# Designing a nanobody against tetratricopeptide repeat protein 28

Target, from Osteoglossocephalai: MKLDKSPFVVVSVIGQELLTASHQGASVVVLEAALKIGTCSLKLRGSVFSALSSAYWSLGNTEKSISYMQQDLEVAKTLGEQELDTCE

Starting nanobody binder, numbered sequentially along the chain: QVQLQESGGGLVQAGGSLRLSCTTSGLTPLINVVSWFRQAPGEEREFVGAIRWIGGSTDYADSVKGRFTISRDNAKNTFYLQMNSLKTEDTAVYYCAASLSFSLSRRGSPDYWGQGTQVTVSS

Folding the sequences together gives this model.
Amino acid sequence: MKLDKSPFVVVSVIGQELLTASHQGASVVVLEAALKIGTCSLKLRGSVFSALSSAYWSLGNTEKSISYMQQDLEVAKTLGEQELDTCE
Amino acid sequence: QVQLQESGGGLVQAGGSLRLSCTTSGLTPLINVVSWFRQAPGEEREFVGAIRWIGGSTDYADSVKGRFTISRDNAKNTFYLQMNSLKTEDTAVYYCAASLSFSLSRRGSPDYWGQGTQVTVSS
């Protein structure tokens, strides 16, 4: 998969780097902003859902962590049915 | 883009140990899981285990649980598969893989694959 410099990708990378640096509160704000920007790529959306699930788990918000994990699972199920992650 | 390179494969006697390495490069902040798969001749690739990018929690196939351990060296973006108590049925080409999401790694559809390294366990 080729990553472009779309606003979604730029904001997502920033959010995930914040998470790696243990800035979980800032990370969820930035990653949720990426979701509002949106992307046609199911794989990229799944990446953000996975990161948000991890971030909220670290913050002690198990309800939101589980919710994002479920959305990650739904993306994977959809990709299995489509065979390809196509942006149209 | 993420690139993966395995190393450390070889010939080992049953009961022995071997450590595989997977060096990653590219856009690693979007990767959430690194996993190991293996494929014996004439068989489909099978999941061996995975480690989450954040938090480092691991999951293993039942056939290797207790014998194999996955770990990470954050400083070098390197992941390891420590294989102990090796059996002849562990003989396979071992692949390192990276996935954008947790659920994609569990479906056997990782987004990036290494070239593989041969492990041969003799009796």

All structures here are computer models, and every binding outcome is a prediction drawn from them.

## 1. What if binder arginine 107 changes to lysine and aspartate 111 to leucine?

The variant ranks far worse than the parent sequence and has no reliable pose. Both mutations lie in CDR3, where Arg107 rests on target Ala76 and Asp111 forms a salt bridge with target Lys43. Leucine cannot pair with that charge, a plausible cost.

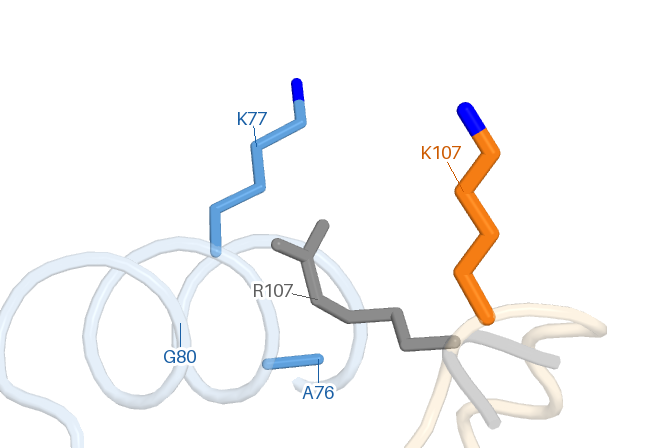
Arginine 107 to lysine, overlaid on the parent pose near target Ala76 and Lys77, with the old side chain gray, the new orange and the target blue. Dashes in these pictures mark polar contacts in a single prediction; a bond that most other predictions lack is treated as absent in the text.

## 2. How about proline 29 to phenylalanine, asparagine 32 to glycine, valine 33 to threonine and leucine 100 to histidine?

This set falls far behind, with no dependable placement. In the parent, CDR1's Pro29 touches target Val13 and Glu17, Asn32 hydrogen-bonds to target Ser47, and CDR3's Leu100 meets target Met1 and Lys43. Val33 has no steady partner. No single cause is separable.

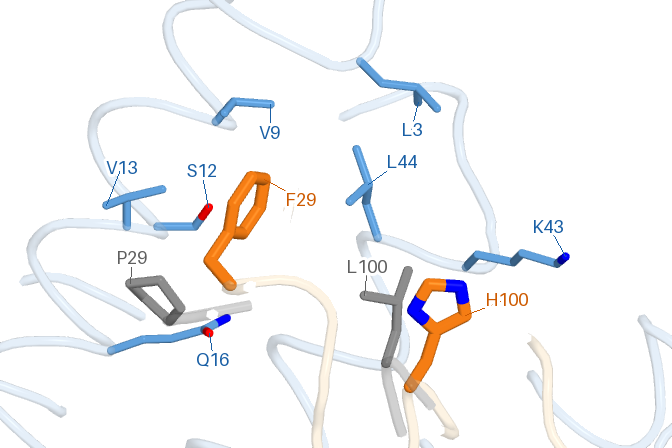
Proline 29 to phenylalanine and leucine 100 to histidine near target Val13 and Lys43.

## 3. What does isoleucine 54 to serine do?

The ranking is about the same, so the parent stays. Ile54, in CDR2, lies against target Leu19, Thr20 and Ser54, while the smaller serine reaches only Leu19. Hydrophobic bulk seems dispensable here.

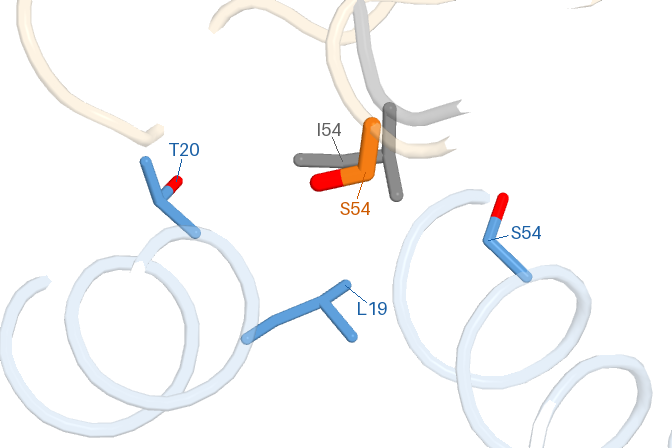
Isoleucine 54 to serine beside target Leu19, Thr20 and Ser54.

## 4. What follows from leucine 27 to glycine, phenylalanine 102 to glutamine, aspartate 111 to asparagine and tyrosine 112 to phenylalanine?

The variant ranks far worse, and its position is uncertain. Leu27 and Tyr112 make little or no target contact. Likelier costs are losing the Phe102 ring against target Met69 and neutralizing the partner of target Lys43.

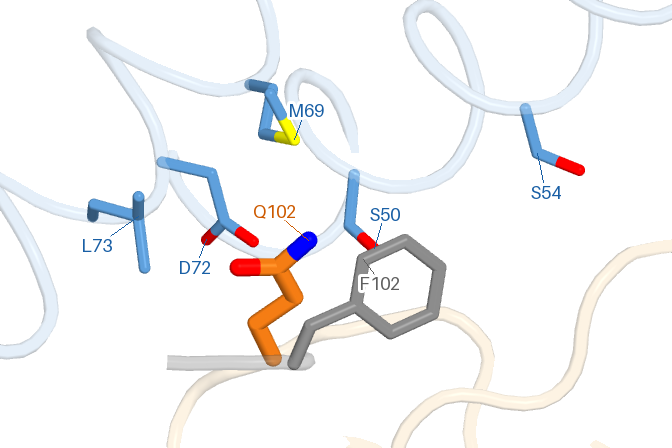
Phenylalanine 102 to glutamine near target Ser50 and Met69.

## 5. And leucine 27 to phenylalanine, phenylalanine 102 to methionine, serine 103 to isoleucine and aspartate 111 to tyrosine?

These come out far behind, without a trustworthy pose. The parent's Ser103 hydrogen-bonds to the backbone of target Leu73, which an isoleucine side chain cannot do. The Phe102 ring and the salt bridge also go, so the blame may be shared.

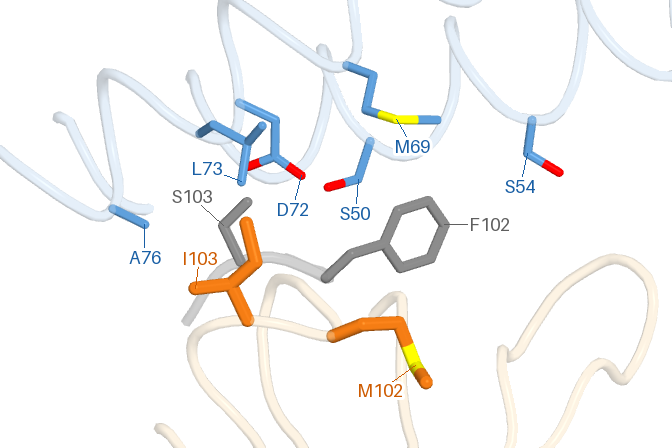
Serine 103 to isoleucine and phenylalanine 102 to methionine near target Met69, Asp72 and Leu73.

## 6. What about leucine 27 to glutamate, arginine 52 to tyrosine, serine 103 to lysine and leucine 104 to isoleucine?

The ranking is far worse, with no convincing complex. Arg52 only grazes target Met69, whereas Ser103 and Leu104 follow the target helix from Asp72 to Leu79. A long, charged lysine and a beta-branched isoleucine may fit that surface poorly.

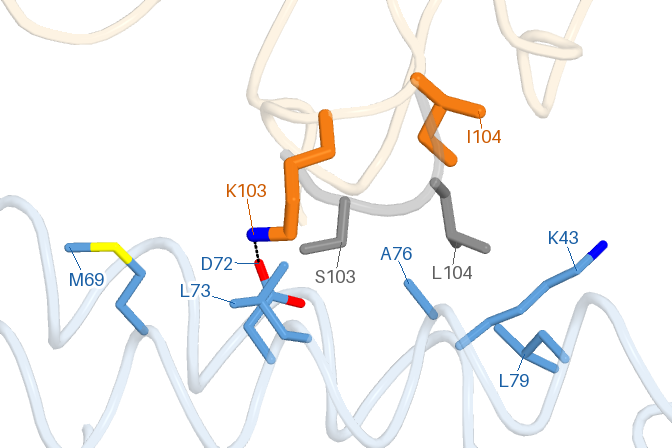
Serine 103 to lysine and leucine 104 to isoleucine near target Asp72, Leu73 and Ala76.

## 7. How do leucine 30 to lysine and isoleucine 54 to leucine fare?

The pair lands far behind and finds no settled pose. CDR1's Leu30 nestles against target Leu3, Ser12 and Val13. Since position 54 tolerates serine, a charge on this largely nonpolar patch is the likelier problem.

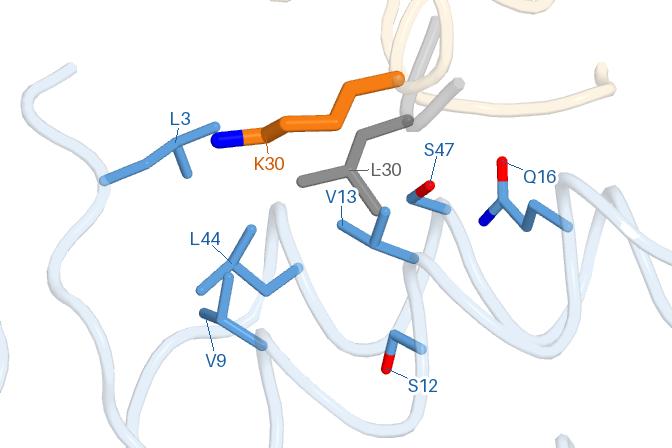
Leucine 30 to lysine, overlaid on the parent pose near target Leu3, Ser12 and Val13.

## 8. What comes of serine 101 to threonine, arginine 107 to lysine, aspartate 111 to phenylalanine and tyrosine 112 to phenylalanine?

This variant ranks far worse and cannot be placed reliably. Ser101 sits against target Gly46 and hydrogen-bonds to target Asp72. Threonine keeps the hydroxyl but may crowd the spot, and phenylalanine at 111 rules out the salt bridge.

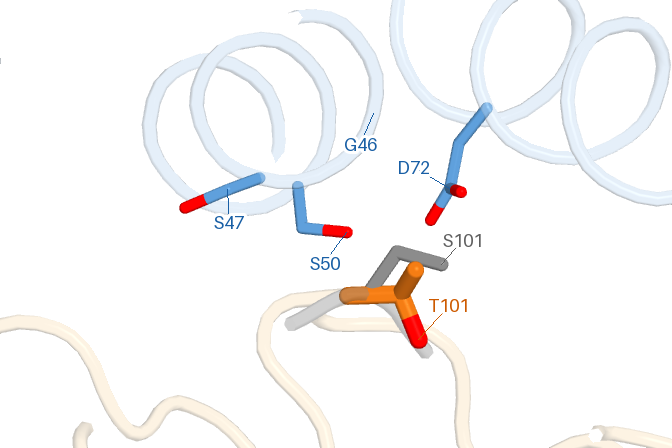
Serine 101 to threonine, overlaid on the parent pose near target Gly46 and Asp72.

## 9. What does leucine 104 to serine do?

It ranks better and becomes the parent sequence. Serine gives up leucine's contacts with target Ala76 and Leu79, and binder Asn32 loses a hydrogen bond to target Ser47. The contacts do not explain the gain.

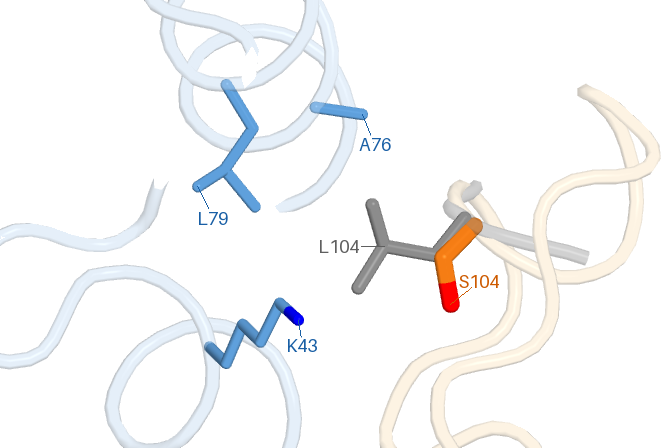
Leucine 104 to serine near target Ala76 and Leu79.

## 10. What about arginine 52 to leucine, leucine 100 to phenylalanine, serine 104 to leucine and serine 109 to leucine?

Together they come out ahead in the prediction and are carried forward. The pose shifts. Phe100 keeps leucine's contacts with target Lys43 and Ser47, adding Leu44 and a backbone hydrogen bond to Ser47. Leu52 gains a contact with target Ser50, Leu104 returns to Ala76 and Leu79, and Leu109 brushes Ala76 and Gly80.

In CDR1, Leu30 trades target Val13 for Leu44, Pro29 loosens its hold, and Asn32 hydrogen-bonds to target Gln16 and Ser47. Broader nonpolar coverage may explain the gain, though no mutation is isolated.

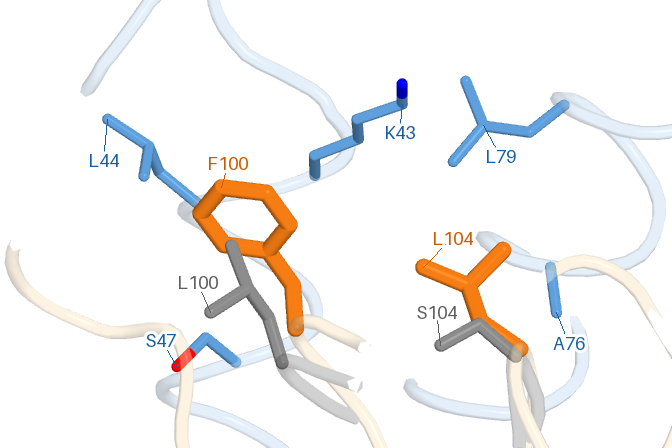
Leucine 100 to phenylalanine and serine 104 to leucine near target Lys43, Leu44, Ala76 and Leu79.

## 11. How do isoleucine 54 to serine and serine 105 to alanine fare?

The pair ranks better, giving a new parent sequence. Binder Ser54 still touches target Gln16 and Leu19, but the backbone hydrogen bonds to Thr20 disappear. Position 105 has no steady contact before or after. Leu30 regains target Val13, while Asn32 loses its hydrogen bonds. Serine 54 alone was neutral in an earlier parent, and the source of this gain is unclear.

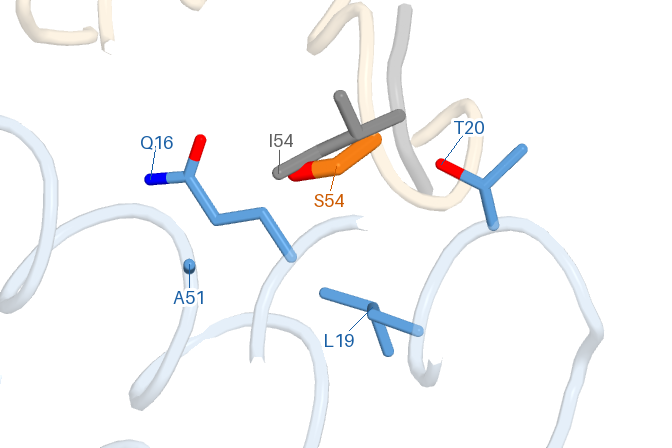
Isoleucine 54 to serine beside target Gln16, Leu19 and Thr20.

## 12. What follows from asparagine 32 to glycine and serine 54 to leucine?

The variant comes out about level and is not kept. Glycine drops Asn32's faint contacts, and Leu54 exchanges target Leu19 for a backbone hydrogen bond with Thr20. Pro29 gains contacts as Leu30 and Leu52 lose some, so the changes may cancel.

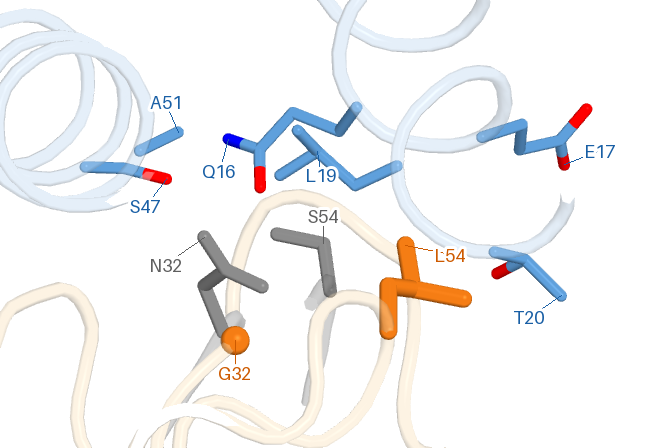
Serine 54 to leucine and asparagine 32 to glycine near target Gln16, Thr20 and Ser47.

## 13. And proline 29 to phenylalanine, leucine 30 to glutamine, glycine 55 to valine and leucine 104 to aspartate?

These rank far worse, leaving the pose unresolved. Pro29 and Gly55 only skim the target, but Leu30 covers target Val9, Ser12, Val13 and Leu44, and Leu104 covers Ala76 and Leu79. Polar replacements may suit these greasy patches poorly, although serine at 104 helped earlier.

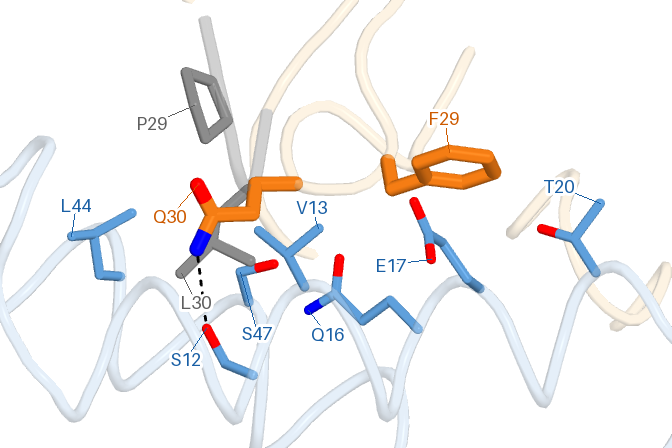
Leucine 30 to glutamine and proline 29 to phenylalanine near target Ser12, Val13 and Leu44.

## 14. What if proline 29 changes to glycine and serine 101 to alanine?

The result is far behind, with no credible pose. Alanine lacks the hydroxyl with which Ser101 can bond to target Asp72, and glycine may loosen a loop that proline stiffens. Either could be responsible.

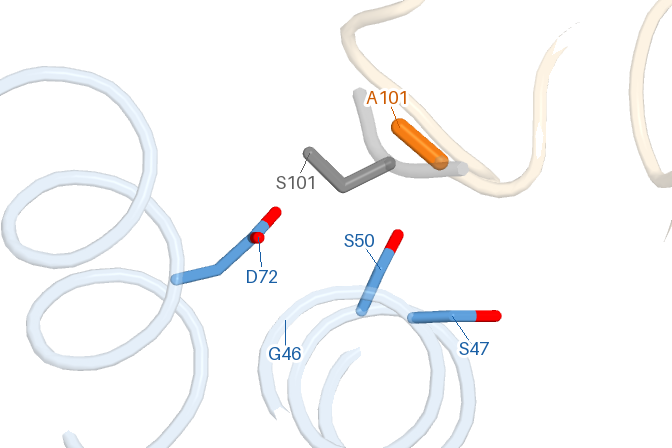
Serine 101 to alanine near target Gly46 and Asp72.

## 15. How about leucine 30 to valine, glycine 55 to glutamate, serine 103 to phenylalanine and arginine 107 to threonine?

The ranking barely moves, and the parent stays. Val30 keeps only target Leu44 and the backbone bond to Ser47, while Thr107 nearly leaves the surface. Phe103 sheds serine's side-chain hydrogen bonds but reaches target Met69. New hydrogen bonds, from Glu55 to target Ser54 and Ser58 and from Asn32 to target Gln16 and Ser47, may offset the losses.

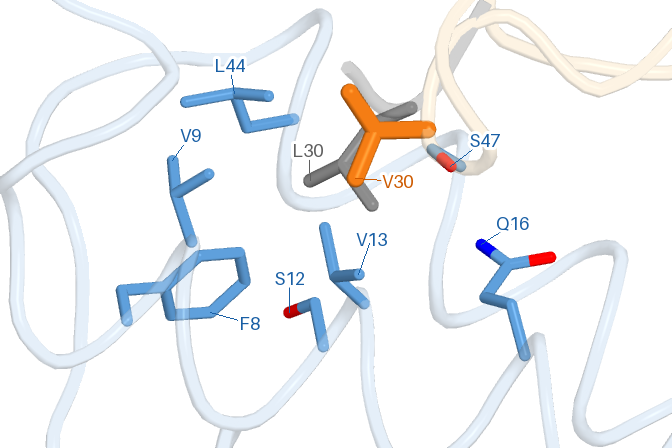
Leucine 30 to valine near target Val9, Val13 and Leu44.

## 16. What comes of leucine 30 to isoleucine, leucine 52 to proline, phenylalanine 100 to valine and serine 101 to leucine?

The variant falls far behind and lacks a dependable pose. Valine probably cannot cover target Lys43, Leu44 and Ser47 as Phe100 does. Leu101 offers target Asp72 no hydroxyl, and proline may distort CDR2.

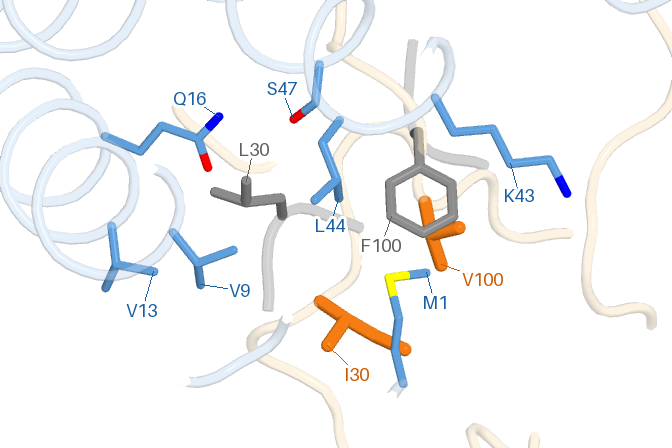
Leucine 30 to isoleucine and phenylalanine 100 to valine, overlaid on the parent pose near target Val13, Lys43 and Leu44.

## 17. What about leucine 30 to lysine, serine 54 to glutamate, glycine 55 to phenylalanine and phenylalanine 100 to tyrosine?

This set ranks far worse, with no reliable placement. Leu30 and Phe100 both lean on target Leu44, where a new charge and hydroxyl may be unwelcome. The larger CDR2 side chains near target Leu19 could also contribute.

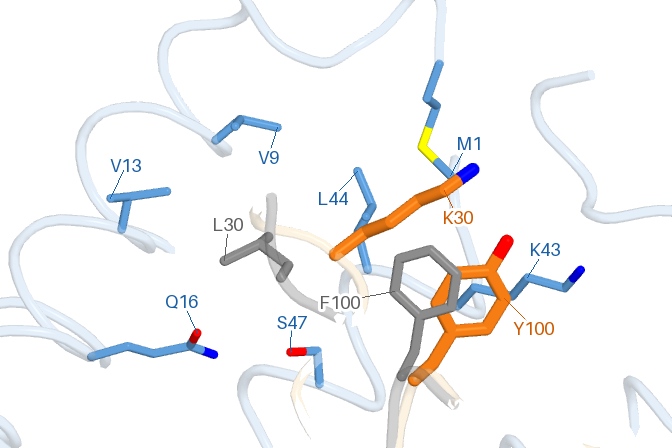
Leucine 30 to lysine and phenylalanine 100 to tyrosine, overlaid on the parent pose near target Val13, Lys43 and Leu44.

## What the target wants from a binder

The best design is variant 11, which ranks far better than the start and has a confidently modeled interface. It carries Leu52, Ser54, Phe100, Ala105 and Leu109, with the original Leu104 restored.

Final sequence: QVQLQESGGGLVQAGGSLRLSCTTSGLTPLINVVSWFRQAPGEEREFVGAILWSGGSTDYADSVKGRFTISRDNAKNTFYLQMNSLKTEDTAVYYCAASFSFSLARRGLPDYWGQGTQVTVSS

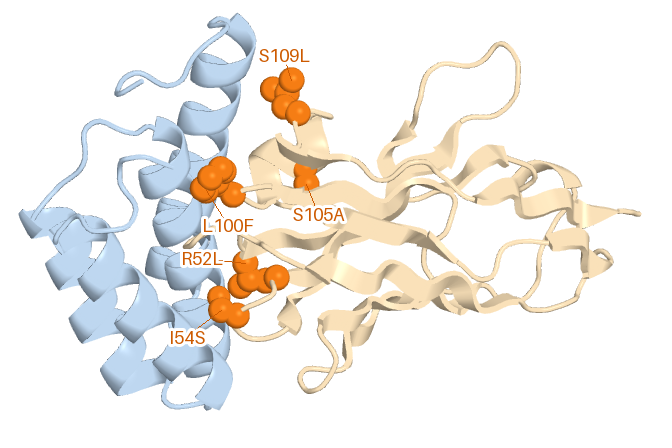
The final complex, with the target pale blue, the binder pale orange and side chains that differ from the start as orange spheres.

The predictions favor nonpolar side chains at binder positions 30 and 100, with leucine on target Val9, Val13 and Leu44 and phenylalanine on Lys43, Leu44 and Ser47. They also favor a small hydroxyl at 101 for target Asp72 and an acid at 111 for target Lys43. Between these, Phe102 bonds through its backbone to target Ser50, and Ser103 bonds to Asp72 and Leu73.

Other sites are more forgiving. Position 54 accepts serine, isoleucine or leucine, 103 can take phenylalanine, and both leucine and serine at 104 appear in improved variants.

The predictions argue against polar or charged side chains at 30 and against replacing Pro29, Ser101, Phe102 or Asp111. Every such variant ranks far worse, but each carries other mutations too, so these cautions remain inferences.